Q: The target is a bacterial GOLD domain-containing protein.

Target sequence: MKKNLIIYLMFLTLISLYSCDDNDNPIVIPTIGNVTVGNETIEYKIENTSLFVGDTFRIYLSKNTSLDTGVILYLNDDVMVEIKSFPYTFEKIMSTAGKYKLTVSAGFIDEYGNIKVSVDSSSNYDIEVQ

Starting minibinder: QNPDYPYRYIFQARTLDGKENKYLISGPSDSEESRKEALAKLLEIYGDEISVDEIEVKVQKLQQ

Predicted complex (target, then binder):
């Protein structure tokens, strides 16, 4: 009996959120991803992929290993940042409306300090700014 | 971030084992001289692993 009430209350809250679908505050569901380098995984969370002009794009990156790996973030194939230390939070104020391609690429850091990435191991995300 | 090297040369090349990789080389400008120096550095470091006939490059200035 009590389990059914809890499920019902959860369902009602979901309906309430859906019923407010035309307001300026949409439901934000973060995008969870990872990229693998060798036997290691770098995890990341993209806070919001549907933004308004003036909002901050934000992505959190983490790993639990000391291997020499890094991440390069690209926006429309331009480098935004080279990340060699974790955890890392990248932020960018999105000043221009449009549809953007975020690319998350990872690789080993070589002895020259360069992150060597494979195109085949990159992940792409659509970022919309309205 | 080295302020003397604010440009990034993004090279895309096919490896000899058939993969496509991106390589990032820092440079001081977007001049033809700087581009040639960045390519020379790429080949010095990675020349044994890539096909030199299929190197593509894009240059950008990093925003601060």
């Amino acid at each position: 009996m009590k389990k059914n009430l809890i499920i019902y209350l959860m369902f009602l809250t979901l309906i309430s959120l859906y019923s407010c679908d035309d307001n300026d505050n949409p439901i934000v569901i973060p995008t969870i991803g990872n990229v693998t380098v060798g036997n290691e995984t770098i995890e990341y969370k993209i806070e919001n992929t549907s933004l308004f002009v003036g909002d901050t794009f934000r992505i959190y990156l983490s790993k639990n290993t000391s291997l020499d790996t890094g991440v390069i973030l690209y926006l429309n194939d331009d480098v935004m940042v080279e990340i060699k230390s974790f955890p890392y939070t990248f932020e960018k104020i999105m000043s221009t409306a449009g549809k953007y391609k975020l690319t998350v690429s990872a690789g080993f850091i070589d002895e020259y300090g360069n992150i060597k990435v494979s195109v085949d191991s990159s992940s792409n995300y659509d970022i919309e700014v309205q | 971030q080295n302020p003397d090297y604010p440009y990034r040369y993004i090279f895309q090349a096919r490896t000899l084992d058939g993969k496509e990789n991106k390589y990032l080389i820092s440079g001081p400008s977007d001049s033809e001289e700087s581009r040639k120096e960045a390519l020379a550095k790429l080949l010095e470091i990675y020349g044994d692993e890539i096909s030199v006939d299929e190197i593509e490059v894009k240059v950008q200035k990093l925003q601060q």

A: All structures and outcomes here are computed rather than measured, and each effect comes from comparing the scores of predicted interfaces.

Q: The first round is Y46Q/Q60H. The binder's Y46 hydrogen-bonds to the target's D110 and N114, while its Q60 rests on the target's D78 and V79 and bonds to the V79 backbone. What happens?

A: The variant is predicted to bind far more weakly and is dropped. It has no reliable pose, and either mutation could be responsible.

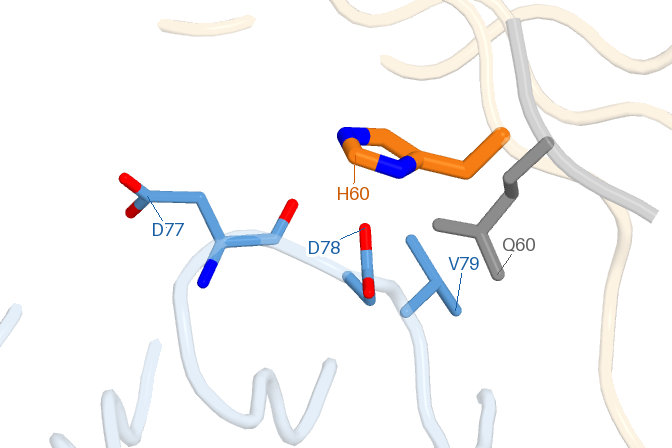
Q60H beside D77, D78 and V79, with the old side chain gray, the new one orange and target residues blue. Here and below, any dashes link polar atoms that lie close in one sampled model; some don't hold up in repeat predictions, and the text doesn't count them.

Q: What about Y23H/Y46H? Y23, on the binder's second strand, leans on the target's K116, and Y46 reaches D110 and N114 from the helix.

A: This pair is inferior by the score, so the starting design stays. Its placement is uncertain. Histidine's smaller ring may fall short at either site.

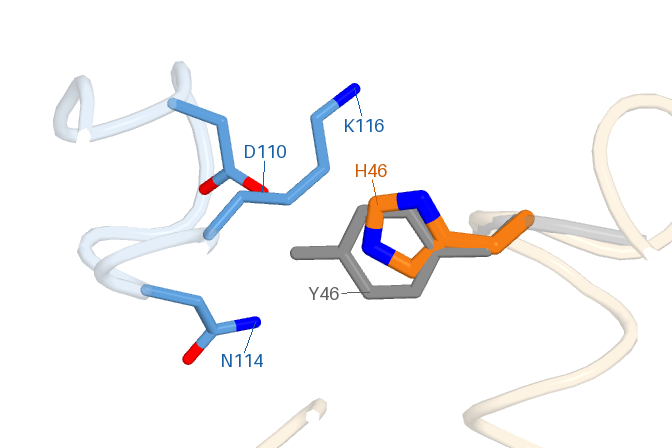
Y46H, laid onto the earlier pose, near the target's D110, N114 and K116.

Q: And Q60N, shortening the third-strand residue that lies on the target's D78 and V79?

A: It is predicted to bind far more tightly and becomes the best design so far. N60 keeps the same contacts, including the backbone hydrogen bond, while the binder's R8 now packs against V79 and its K58 against the target's D77. The shorter amide probably lets the surfaces settle closer.

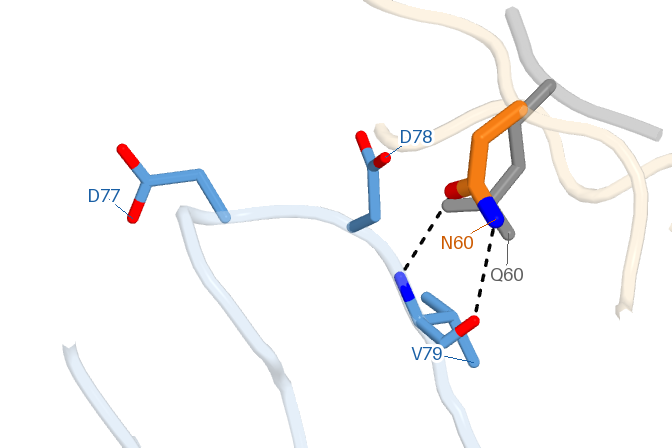
Q60N with the target's D77, D78 and V79.

Q: Next is N21H/K58R. N21 only grazes the target's K116, V117 and S118. K58 packs on the target's D77, bonds to its backbone and forms a salt bridge with D78.

A: The pair is superior by the score and is carried forward. H21 sits against V117 and S118, and R58 retains the lysine's contacts. Either the ring's packing or arginine's broader charged group could account for the gain.

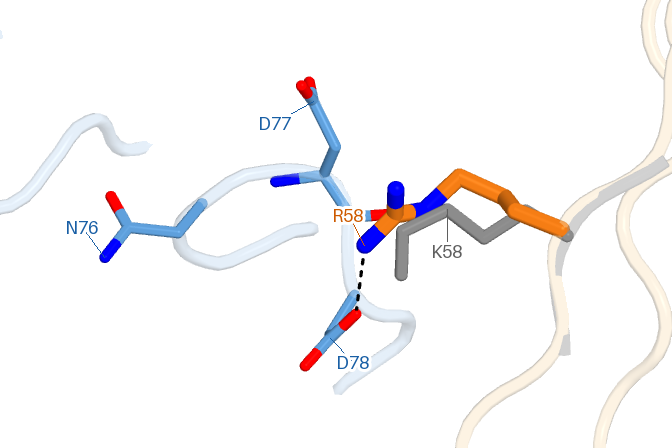
K58R beside the target's N76, D77 and D78.

Q: How does H21E/R58L fare, replacing the ring on the target's V117 and S118 and the charge paired with its D78?

A: It is predicted to be very damaging, with no dependable pose, and is discarded. Leucine cannot form the salt bridge, though the glutamate may share the blame.

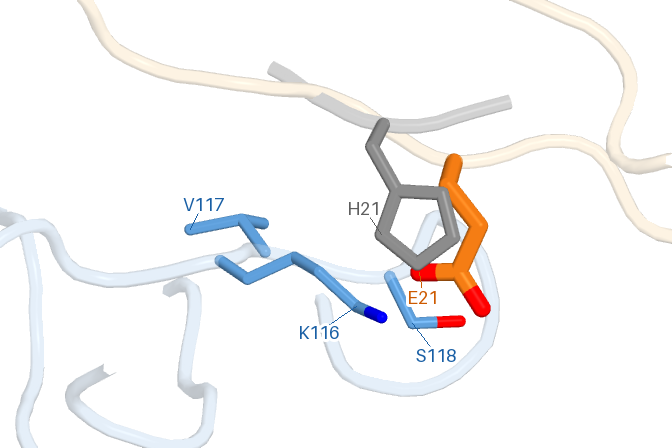
H21E near the target's K116, V117 and S118.

Q: Y46R puts a positive charge where tyrosine bonds to the target's D110 and N114. What follows?

A: Predicted binding is much weaker, so tyrosine stays. No clear arrangement emerges. Although arginine could pair with an aspartate, the site may need tyrosine's rigid ring and hydroxyl, and the target's nearby K116 could repel it.

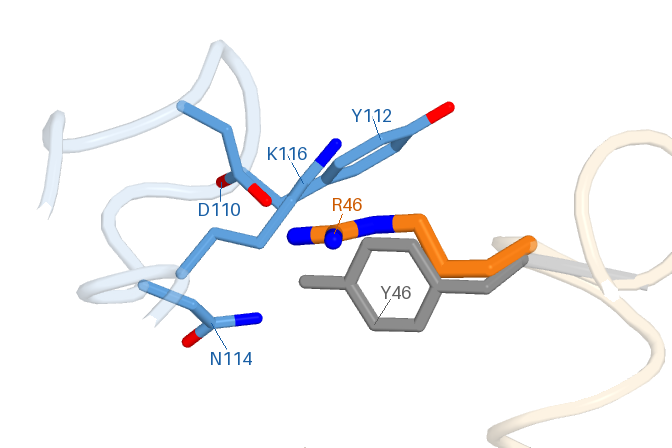
Y46R, laid onto the earlier pose, among the target's D110, Y112, N114 and K116.

Q: The binder's L24, on the second strand, packs against the target's I72, V79 and E82. What does L24F do?

A: It is far inferior by the score and is set aside. The complex is poorly defined, perhaps because a rigid ring is too bulky here.

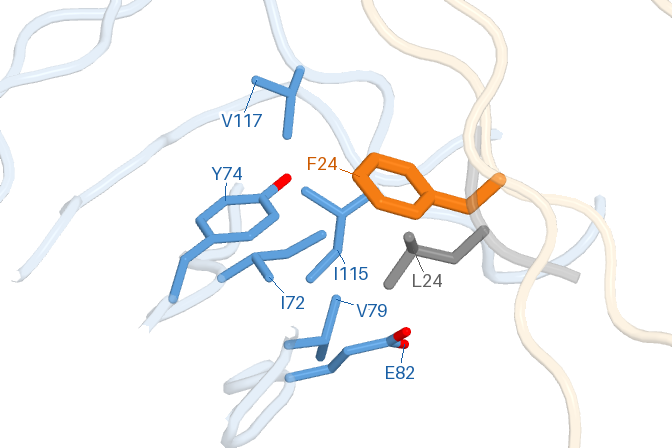
L24F amid the target's I72, Y74, V79, E82, I115 and V117.

Q: And L24K, against those same residues?

A: This is predicted to bind much more weakly, again without a settled pose, and is not kept. Burying a charge beside I72 and V79 may cost more than pairing with E82 could repay.

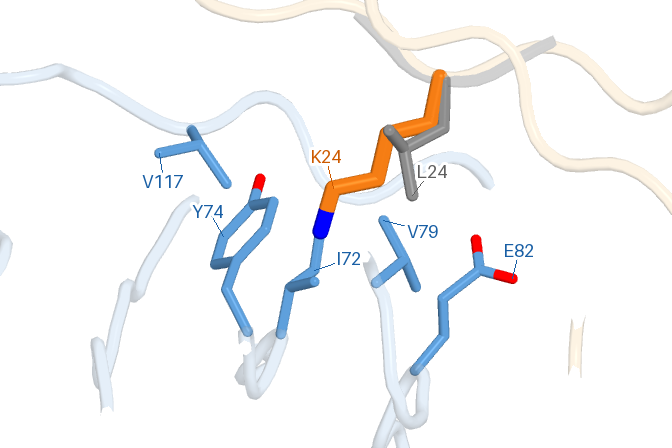
L24K, laid onto the earlier pose, near the target's I72, Y74, V79 and E82.

Q: Now E20L/K22F. The binder's E20 and K22 pair backbone to backbone with the target's V119 and V117 respectively, and E20 also packs on V119.

A: The combination is predicted to be damaging and is dropped. Both backbone bonds survive, and F22 packs on both valines, so the contacts do not explain the loss.

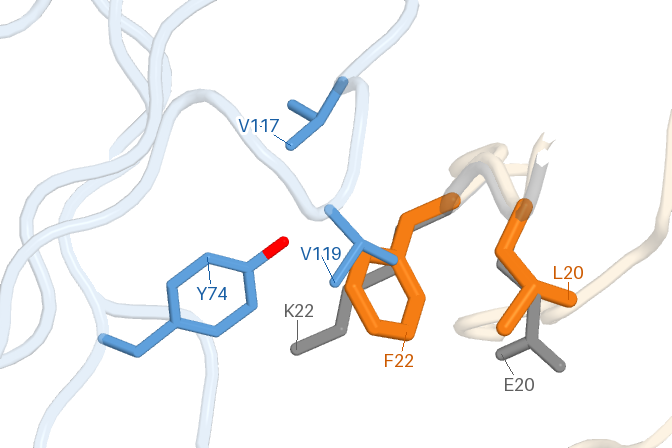
E20L/K22F with the target's Y74, V117 and V119.

Q: What of L24Q/S51K? L24 touches the target's I72, V79 and E82, while S51 lies in a binder loop with no lasting target contact.

A: This variant is predicted to bind more tightly and takes over as the best design so far. Q24 still packs on I72 and adds hydrogen bonds to the target's Y74 and the I115 backbone, while K51 stays clear of the target. A slim, neutral amide plausibly suits these polar partners, though neither mutation is tested alone.

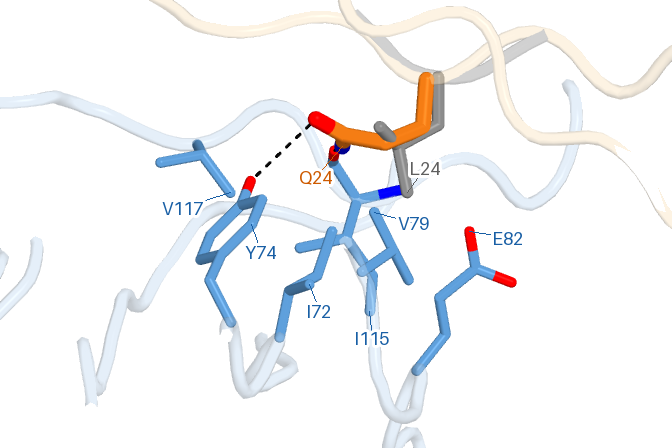
L24Q amid the target's I72, Y74, V79, E82, I115 and V117.

Q: K22 now packs on the target's V117 and V119, besides its backbone bond to V117. How does K22R compare?

A: It is inferior by the score, so lysine remains. R22 keeps the backbone bond but loses the packing. Lysine may simply fit better, since the variant with phenylalanine here keeps such packing and also scores lower.

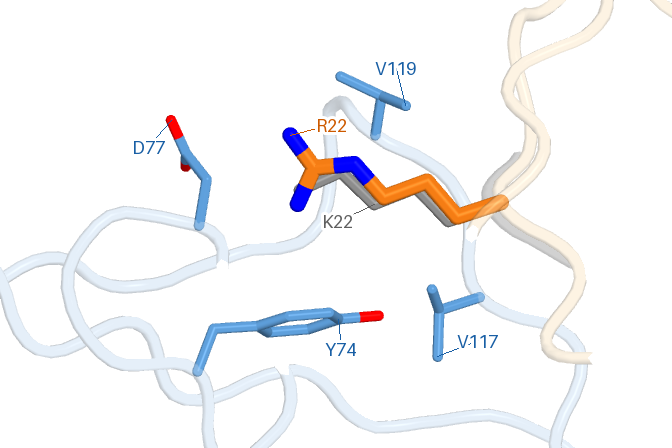
K22R beside the target's Y74, D77, V117 and V119.

Q: Then H21N/S26A, where H21 lies on the target's V117 and S118, and S26 has no steady partner?

A: It is predicted to be tolerated, scoring about the same, and is not adopted. N21 only brushes those residues, A26 makes no lasting contact, and the binder's Q24 loses its bond to the target's I115. The histidine's packing therefore seems dispensable, unless S26A compensates.

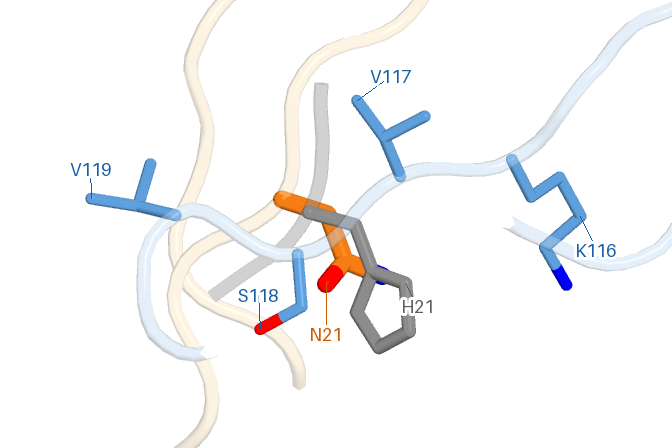
H21N along the target's K116, V117, S118 and V119.

Q: R58 packs on the target's D77, bonds to its backbone and pairs with D78. What comes of R58W?

A: Much weaker binding is predicted, and arginine stays. W58 keeps only the hydrogen bond, and the binder's Y46 loses its packing on the target's K116. This acidic patch appears to want a positive charge.

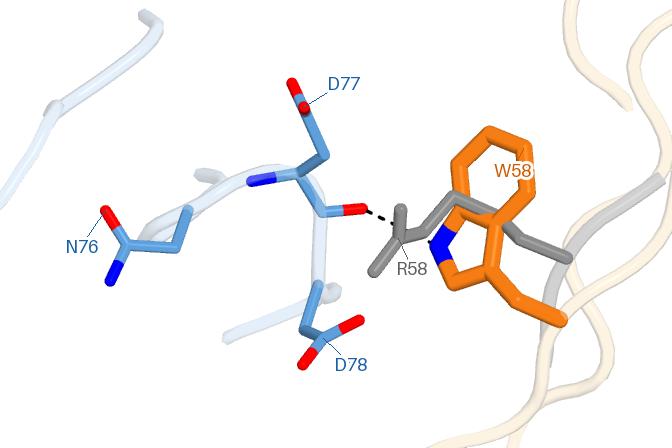
R58W beside the target's N76, D77 and D78.

Q: Y23I/E49L changes two binder residues that meet the target's K116, Y23 by packing and the helix's E49 by a salt bridge. The result?

A: It is far inferior by the score, cannot be placed with confidence, and is discarded. K116 would lose both an aromatic neighbor and a countercharge, and either could matter.

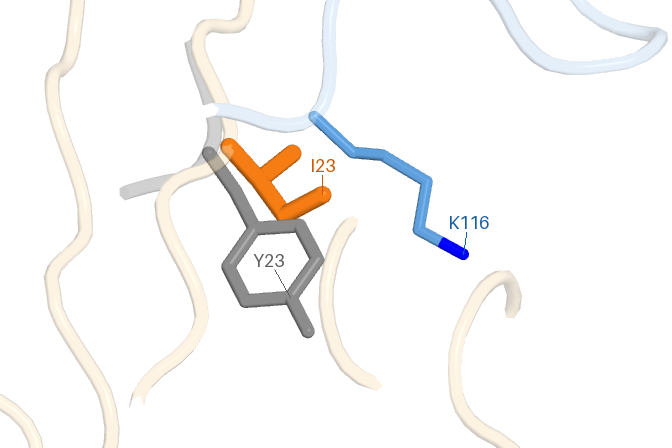
Y23I, laid onto the earlier pose, near the target's K116.

Q: On the binder's first strand, R8 packs on the target's V79 and E82 and forms a salt bridge with E82. What about R8E?

A: The reversal is predicted to be severely damaging and is not kept. No trustworthy pose results, probably because attraction to E82 turns into repulsion.

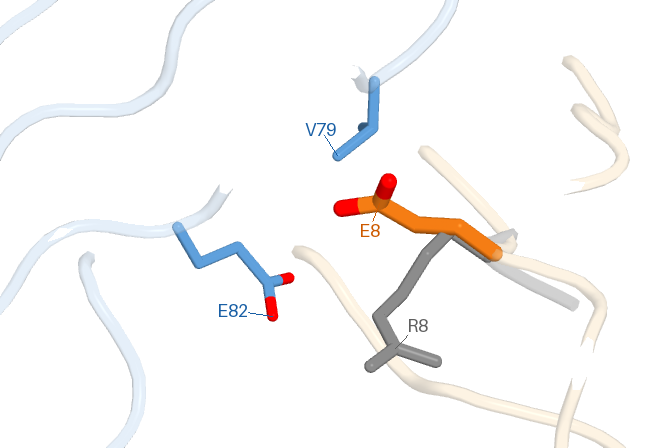
R8E, laid onto the earlier pose, near the target's V79 and E82.

Q: How does H21R/L62I do? H21 contacts the target's V117 and S118, and L62, in a binder loop, contacts its V79.

A: It is predicted to bind far more weakly and is dropped. With the pose unresolved, the cause is open: arginine may be repelled by the target's K116, or isoleucine's branching may fit V79 poorly.

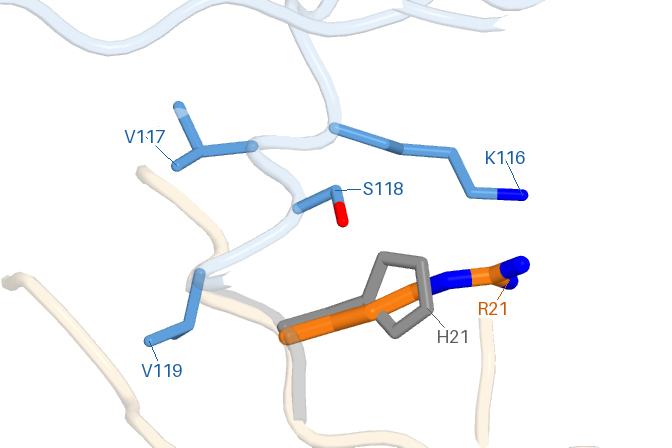
H21R, laid onto the earlier pose, along the target's K116, V117, S118 and V119.

Q: And R58Q, putting an amide where arginine meets the target's D77 and D78?

A: By the score it is far inferior, with no firm pose, so R58 remains. As with leucine and tryptophan, the salt bridge becomes impossible, which suggests that polarity cannot substitute for charge.

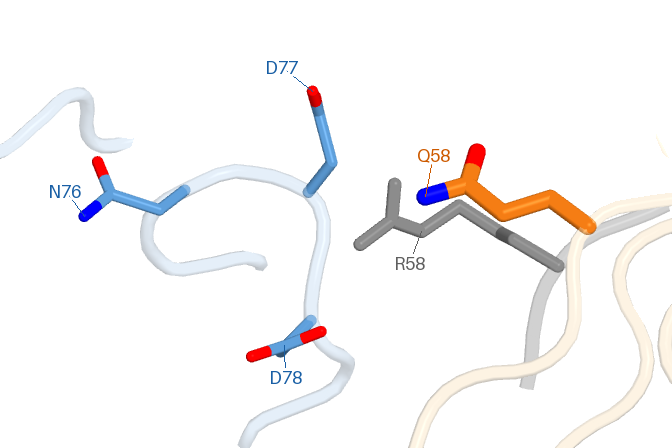
R58Q beside the target's N76, D77 and D78.

Q: The binder's terminal Q1 just skims the target's E82. What does Q1F do?

A: It is predicted to be tolerated, with essentially no change, and is not carried forward. F1 finds no stable contact, so this end likely contributes little.

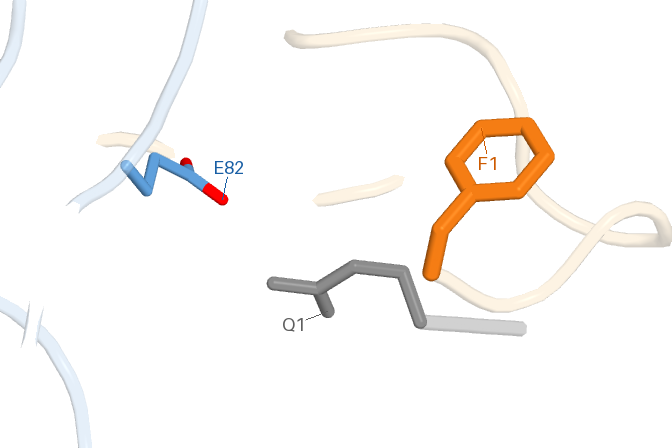
Q1F with the target's E82.

Q: What about H21E alone, replacing the ring on the target's V117 and S118?

A: Predicted binding is weaker, so histidine stays. E21 hardly reaches the target. The binder's K22 loses its packing on V117, Y23 its packing on K116, and Q24 its bond to I115. Since the asparagine variant is tolerated, the charge may be what unsettles this strand.

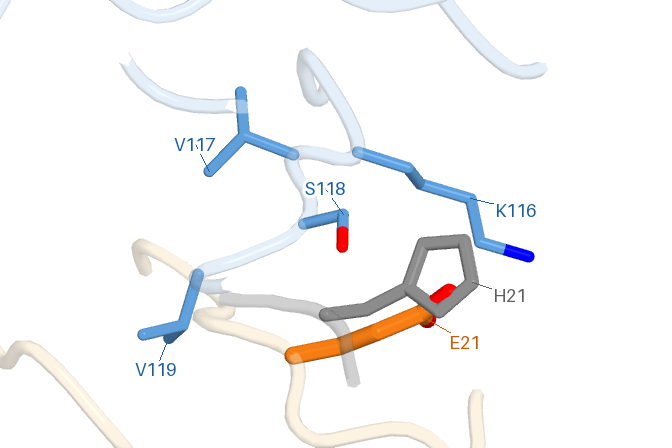
H21E along the target's K116, V117, S118 and V119.

Q: Which design is best overall?

A: The one carrying N21H/L24Q/S51K/K58R/Q60N. It has a confidently modelled interface and is predicted to bind far more tightly than the start.

Final sequence: QNPDYPYRYIFQARTLDGKEHKYQISGPSDSEESRKEALAKLLEIYGDEIKVDEIEVRVNKLQQ

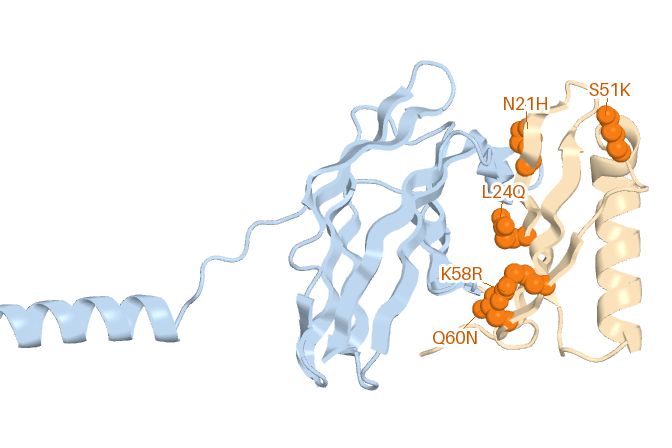
The whole final complex, with the target pale blue, the binder pale orange and the side chains that differ from the start as orange spheres.

Q: What does this target want from a binder?

A: The predictions favor a strand that pairs with the target's V117 and V119 through the backbone of binder positions 20 and 22, with lysine at 22 and an uncharged residue at 21. At 24, they favor a neutral side chain of moderate size, with glutamine reaching the target's Y74 and I115.

They also favor complementary charges: the binder's R8 against the target's E82, R58 against D78 and, less certainly, E49 against K116. The short N60 suits the target's V79, which the binder's I10 and L62 also cover. On the helix, Y46 bonds to the target's D110 and N114, and I45 rests on its Y112.

The changes they disfavor are reversing the charge at 8, removing it at 58, replacing Y46, and putting a large ring or a positive charge at 24. Added hydrophobic bulk brings no predicted gain wherever it is tried.